# Reshaping a minibinder against a putative pre-16S rRNA nuclease

We began with a helical minibinder of 74 residues, set against a putative pre-16S rRNA nuclease from Nitrospirales.

Starting binder: MSEAKRRLRILLERLLIRLRREKDDEEGQFFIKVQLDAILSNYGYSDEEIEKVIKAVEEKGLEEVIIELIEALQ

Target, possibly one domain of the full protein: MKRALGLDHGEKRIGVSVSDELGLLAHPVDTYHRRSRADDVEYVKSLVHTYDIGTIAIGLPKHMNGDLGTSAKRVTRFIDALAAKLDVTIVAWDERLTTVMATRILQETTRSRKKRTKVVDQVASVLILQSYLDSIREPNRNEVDDG

Every structure and binding outcome here came from a predictive model rather than an experiment.

The binder's first helix laid L11, R14 and L15 against a target loop carrying L24 and L25. Its second helix did most of the work. F30, F31 and V34 covered a largely hydrophobic target surface around I105, V123 and V126, while Q35 hydrogen-bonded to the backbone of target A26, and N42 to target D134.

We compared each candidate with the parent sequence, meaning the best design up to that point.

## L11F

Our first substitution enlarged binder L11, which rested on target L24. Predicted affinity was lower, and the model could not place the candidate with confidence. Perhaps the rigid ring did not fit where leucine had.

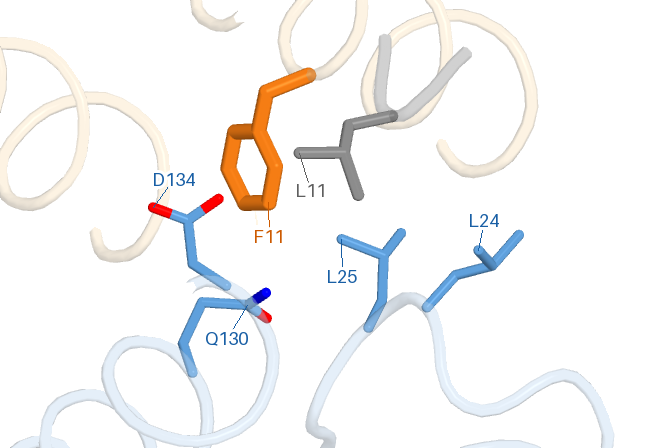
L11F near target L24 and L25, with the old side chain in gray, the new one in orange and target residues in blue. These views use one predicted model apiece and draw its polar contacts as dashes; only those that persist from model to model count as bonds in the text.

## R18E/F31I

Binder R18 only grazed target L25, A26 and H27, while F31 lay against target P28, Q122, V123 and V126. With both replaced, the candidate ranked about the same, so we kept the parent sequence. E18 hydrogen-bonded to target H27, and I31 held on to P28 and V126. The two substitutions might have been neutral, or might have offset each other.

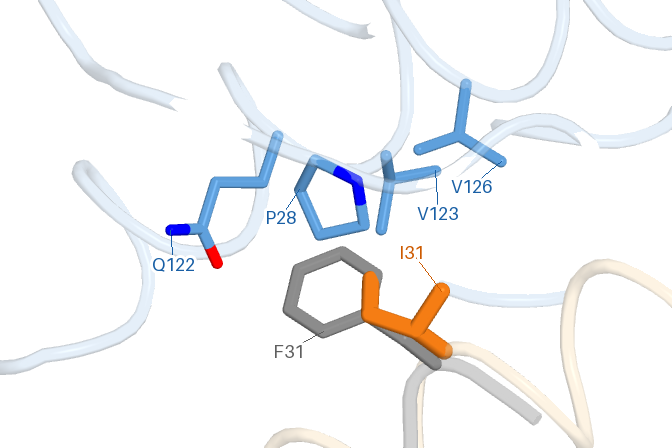
F31I beside target P28, Q122, V123 and V126.

## R7V/R14Y/R18K/A38E

Here binder R14 had contacted target L24, and A38 target Q130, while R7 and R18 only brushed the surface. This candidate was far less likely to bind, by the model, and had no reliable pose. Putting a charge at the close-fitting position 38 may have been costly, but we could not separate the four substitutions.

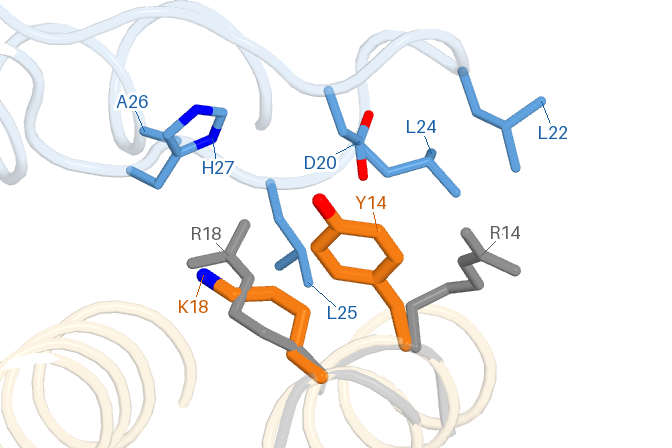
R14Y and R18K, overlaid on the earlier pose, near target D20, L24 and H27.

## F31I

Next came F31I alone, at the site formed by target P28, Q122, V123 and V126. It was predicted to stabilize the complex and entered the parent sequence.

Isoleucine kept those partners, and the binder shifted, bringing its R14 to target D20 and its E27 to target V119. The smaller side chain probably let the helix settle better. In hindsight, R18E seemed to have cancelled this benefit.

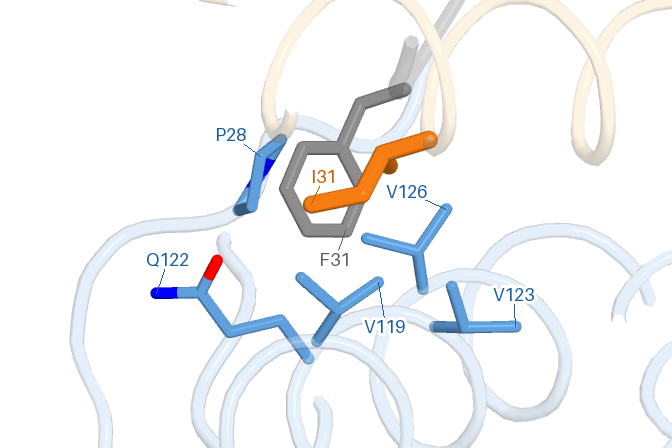
F31I among target P28, V119, Q122, V123 and V126.

## R14Q/K33S/Q35E/I39F

Binder R14 now formed a salt bridge with target D20. Q35 hydrogen-bonded to target A26 and Q130, I39 leaned on Q130, and K33 had no lasting partner. Predicted affinity fell sharply, and no dependable pose emerged. Among the possible causes, glutamine could not keep the salt bridge, and glutamate could not donate a hydrogen bond as Q35 could.

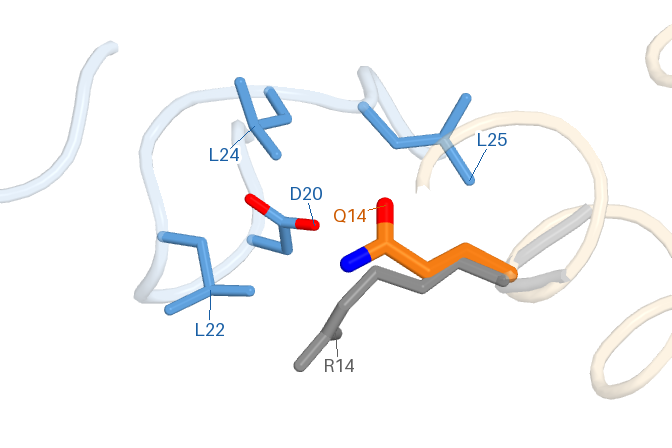
R14Q, superimposed on the earlier pose, near target D20 and L22.

## L11E/L15R/E27F/F30S

Binder L11 and L15 covered the target's leucine loop, E27 touched target V119, and F30 spanned target I105, L106, T109, V119 and V123. Replacing all four was computed to be highly unfavorable, leaving the binder's position uncertain. Three greasy side chains had become polar or charged, which plausibly stripped away too much hydrophobic contact.

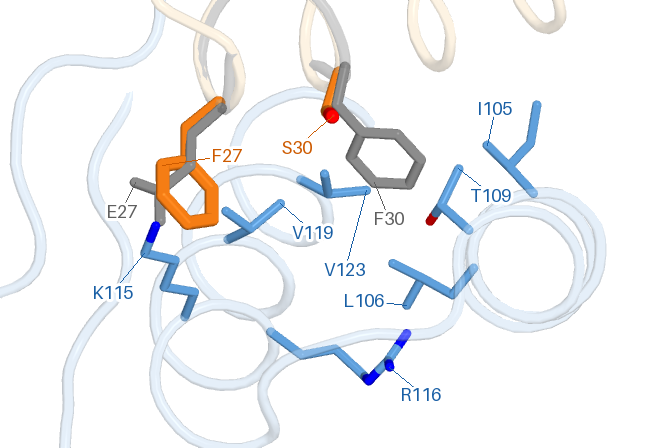
F30S and E27F, laid onto the earlier pose, near target I105, V119 and V123.

## Q35R/E58P

Binder Q35 sat on target V126 and hydrogen-bonded to A26 and Q130, whereas E58 made no consistent contact. The candidate ranked far worse and could not be placed reliably. Arginine may have been too long for the glutamine's site, and proline may have disrupted the third helix.

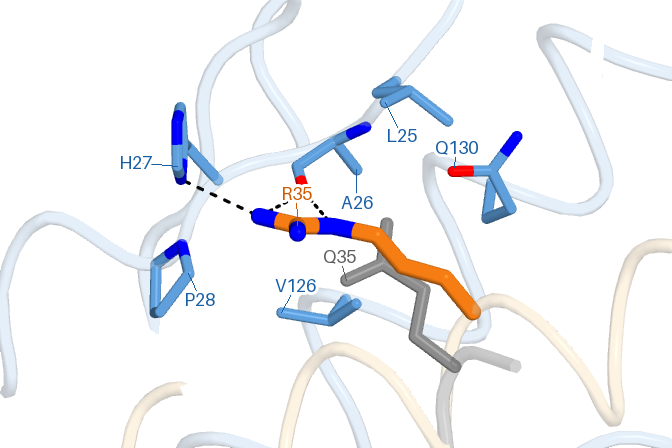
Q35R near target A26, V126 and Q130.

## S2Q/R7E/F30V/I39V

Binder S2 was free of the target, R7 paired with target E138, F30 covered the patch around target I105, and I39 met target Q130. These substitutions were predicted to destabilize the complex.

The pose moved, and E7 now faced the like charge of target E138. V30 reached only I105 and V119, and V39 scarcely reached Q130. Repulsion and thinner packing could both have contributed.

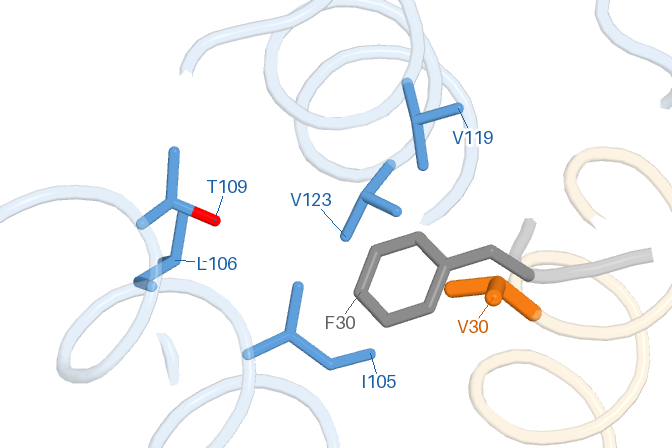
F30V against target I105, V119 and V123.

## A4R/D37V

Binder A4 had no stable contact, and D37 just skimmed target I105. Predicted affinity was higher, and both substitutions were carried forward.

V37 nestled against target M101, A102 and I105, while R4 only grazed target E138. On the binder's third helix, E51 gained a salt bridge with target R104. Trading a carboxylate for a hydrophobic group beside a greasy surface was the likelier explanation, although it was never tested alone.

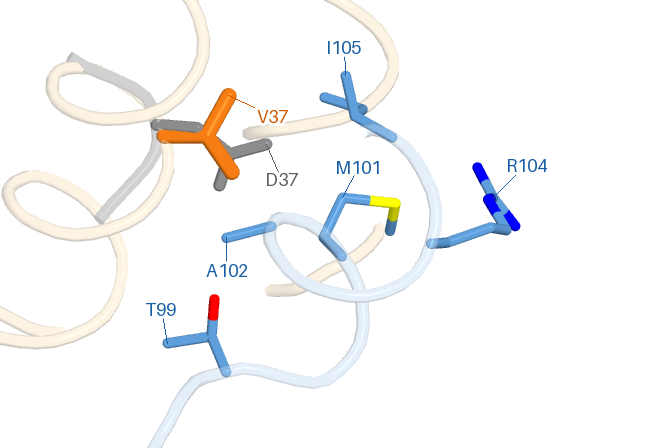
D37V beside target M101, A102 and I105.

## R18D/N42K

By now binder R18 hydrogen-bonded to target H27 and the A26 backbone, and N42 to target D134. The model judged this candidate much less likely to bind.

D18 kept only the bond to H27, and K42 turned to target S131. Lysine might seem a natural partner for D134, but it did not engage it, suggesting that reach mattered more than charge.

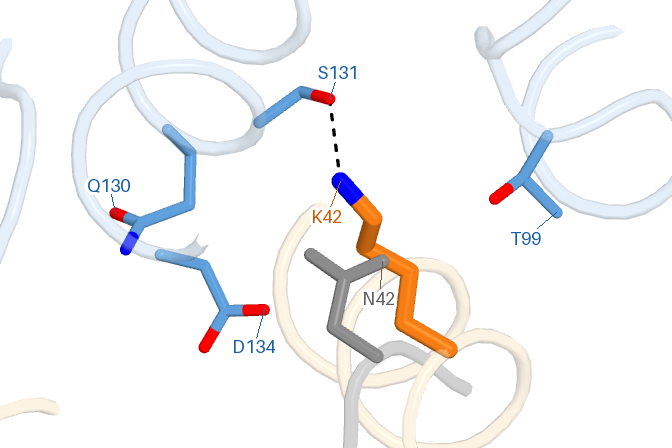
N42K near target S131 and D134.

## I10T/R14I

Binder I10 lightly touched target L24, and R14 paired with target D20 while resting on L22. The candidate ranked worse. T10 remained peripheral, and I14 moved onto target L24 and L25. That extra packing apparently did not repay the lost salt bridge.

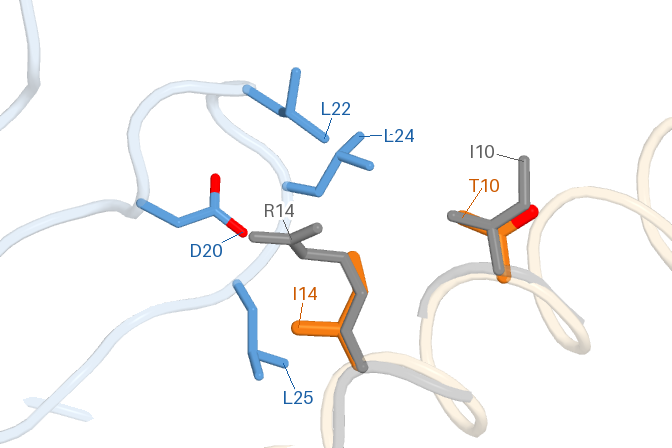
R14I and I10T near target D20, L22, L24 and L25.

## I32R/A38Q

Binder I32 had no regular partner, and A38 fell just short of firm contact with target T99, A102 and L127. The pair was computed to be favorable and joined the parent sequence.

R32 hydrogen-bonded to target H27 and the A26 backbone, the latter bond being lost by binder R18. Q38 filled the space by target T98, T99 and L127 and bonded to the T99 backbone. Either could have helped. Unlike the earlier glutamate, glutamine offered a hydrogen-bond donor without bringing in a charge.

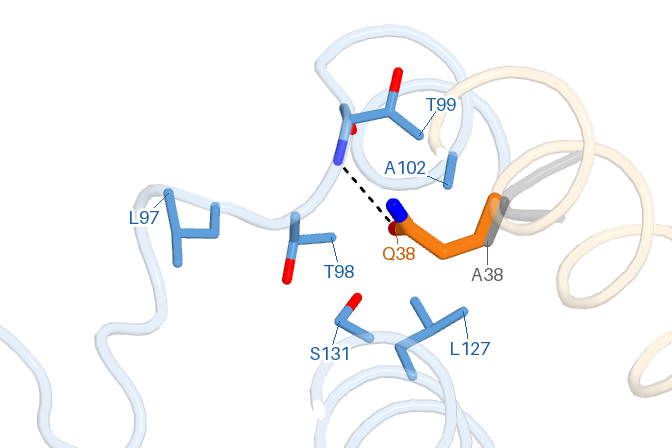
A38Q among target T98, T99 and L127.

## E27L/F30Y

Binder E27 touched target V119, and F30 still occupied its hydrophobic patch. Predicted affinity dropped. L27 stayed on V119, while Y30 bonded to the backbone of target L106 but let go of I105. The new bond may not have covered the cost of burying a hydroxyl, or removing the charge at 27 may have hurt.

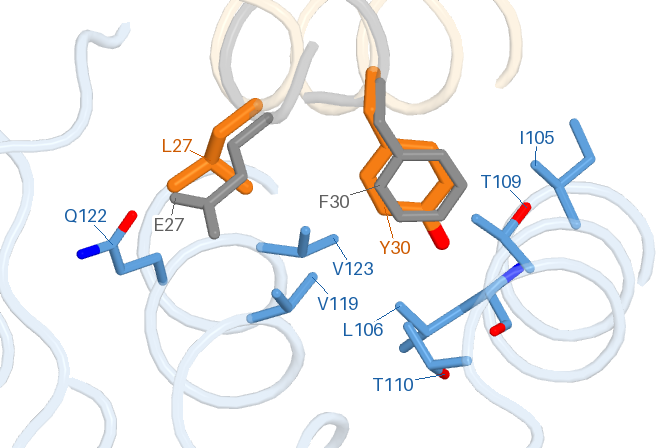
F30Y and E27L near target I105, L106 and V119.

## F30L/K33S

This candidate shortened both binder F30, which stretched from target I105 to V123, and K33, which had no steady partner. It was computed to be unfavorable. L30 reached only target T110, and S33 touched nothing consistently. The patch had probably been left underfilled.

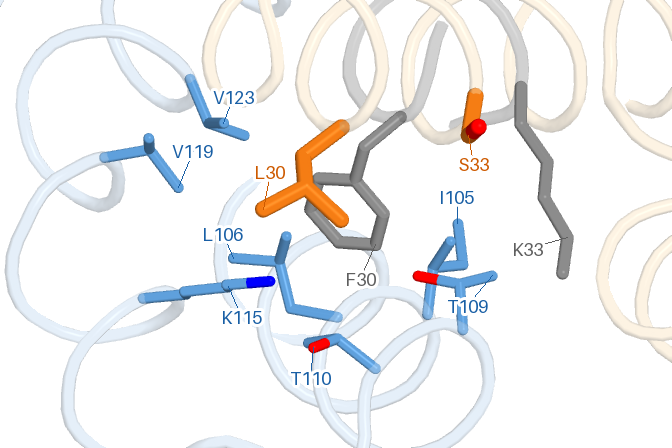
F30L and K33S near target I105, T110 and V123.

## R7Y/Q35I

Binder R7 no longer held any contact, while Q35 retained its bonds to target A26 and Q130. The substitutions were predicted to destabilize the complex severely.

Y7 gained contacts around target R137, but I35 could only lean on V126, and binder R32 lost its hydrogen bonds too. The collapse of this polar network was the probable cause.

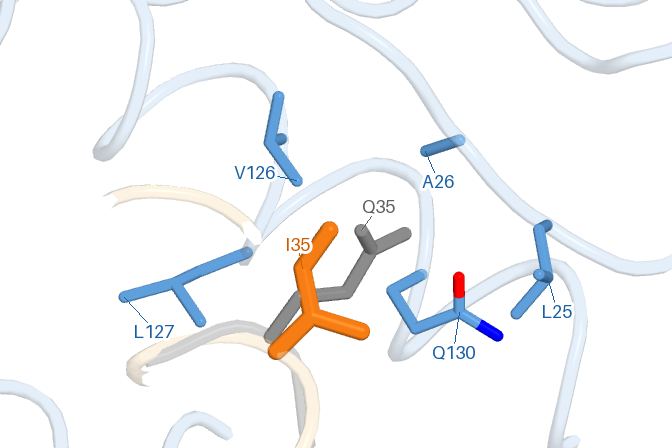
Q35I near target A26, V126 and Q130.

## F30L/K33S/V34A/S41Y

Here the substitutions at binder F30, on its hydrophobic patch, and the unengaged K33 returned with two others. Binder V34 had contacted target A102, V123 and L127, and S41 had hydrogen-bonded to target T99. Predicted affinity rose, and we kept all four.

L30 now met target L106 and T110, S33 met I105, A34 sat on A102, and Y41 lay on T99. Since F30L/K33S alone had ranked worse, V34A, S41Y or both made the difference. A smaller residue at 34 may have let the helix reseat, though the contacts did not settle this.

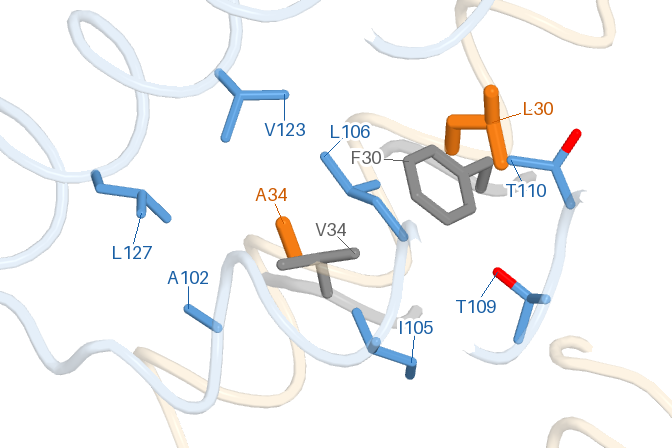
F30L and V34A near target A102, L106 and T110.

## What the target wanted

That last candidate was the best overall. It carried A4R/F30L/F31I/I32R/K33S/V34A/D37V/A38Q/S41Y, ranked far better than the start and had a confidently predicted interface.

Final binder: MSERKRRLRILLERLLIRLRREKDDEEGQLIRSAQLVQILYNYGYSDEEIEKVIKAVEEKGLEEVIIELIEALQ

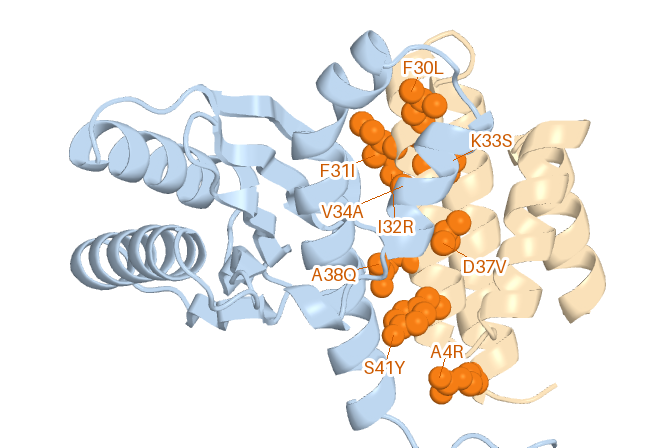
The final complex, with the target in pale blue, the binder in pale orange and side chains that differ from the start as orange spheres.

The predictions favored a second helix with compact hydrophobic side chains: isoleucine at binder position 31 against target P28 and V126, and valine at 37 against target M101 and I105. Leucine at 30 was favored only alongside A34 and Y41, so these positions were best considered together.

Around that core, the model favored well-placed hydrogen bonds: binder R32 and Q35 to the target's A26 backbone, Q38 to the T99 backbone, and N42 to D134. On the first helix, it favored keeping L11 on target L24, R14 paired with target D20, and R18 beside target H27.

The predictions argued against a ring at 11, polar replacements across the hydrophobic face, and shrinking 30 without adjusting its neighbors. Every candidate that replaced R14 or Q35 also ranked worse, though always with other substitutions present.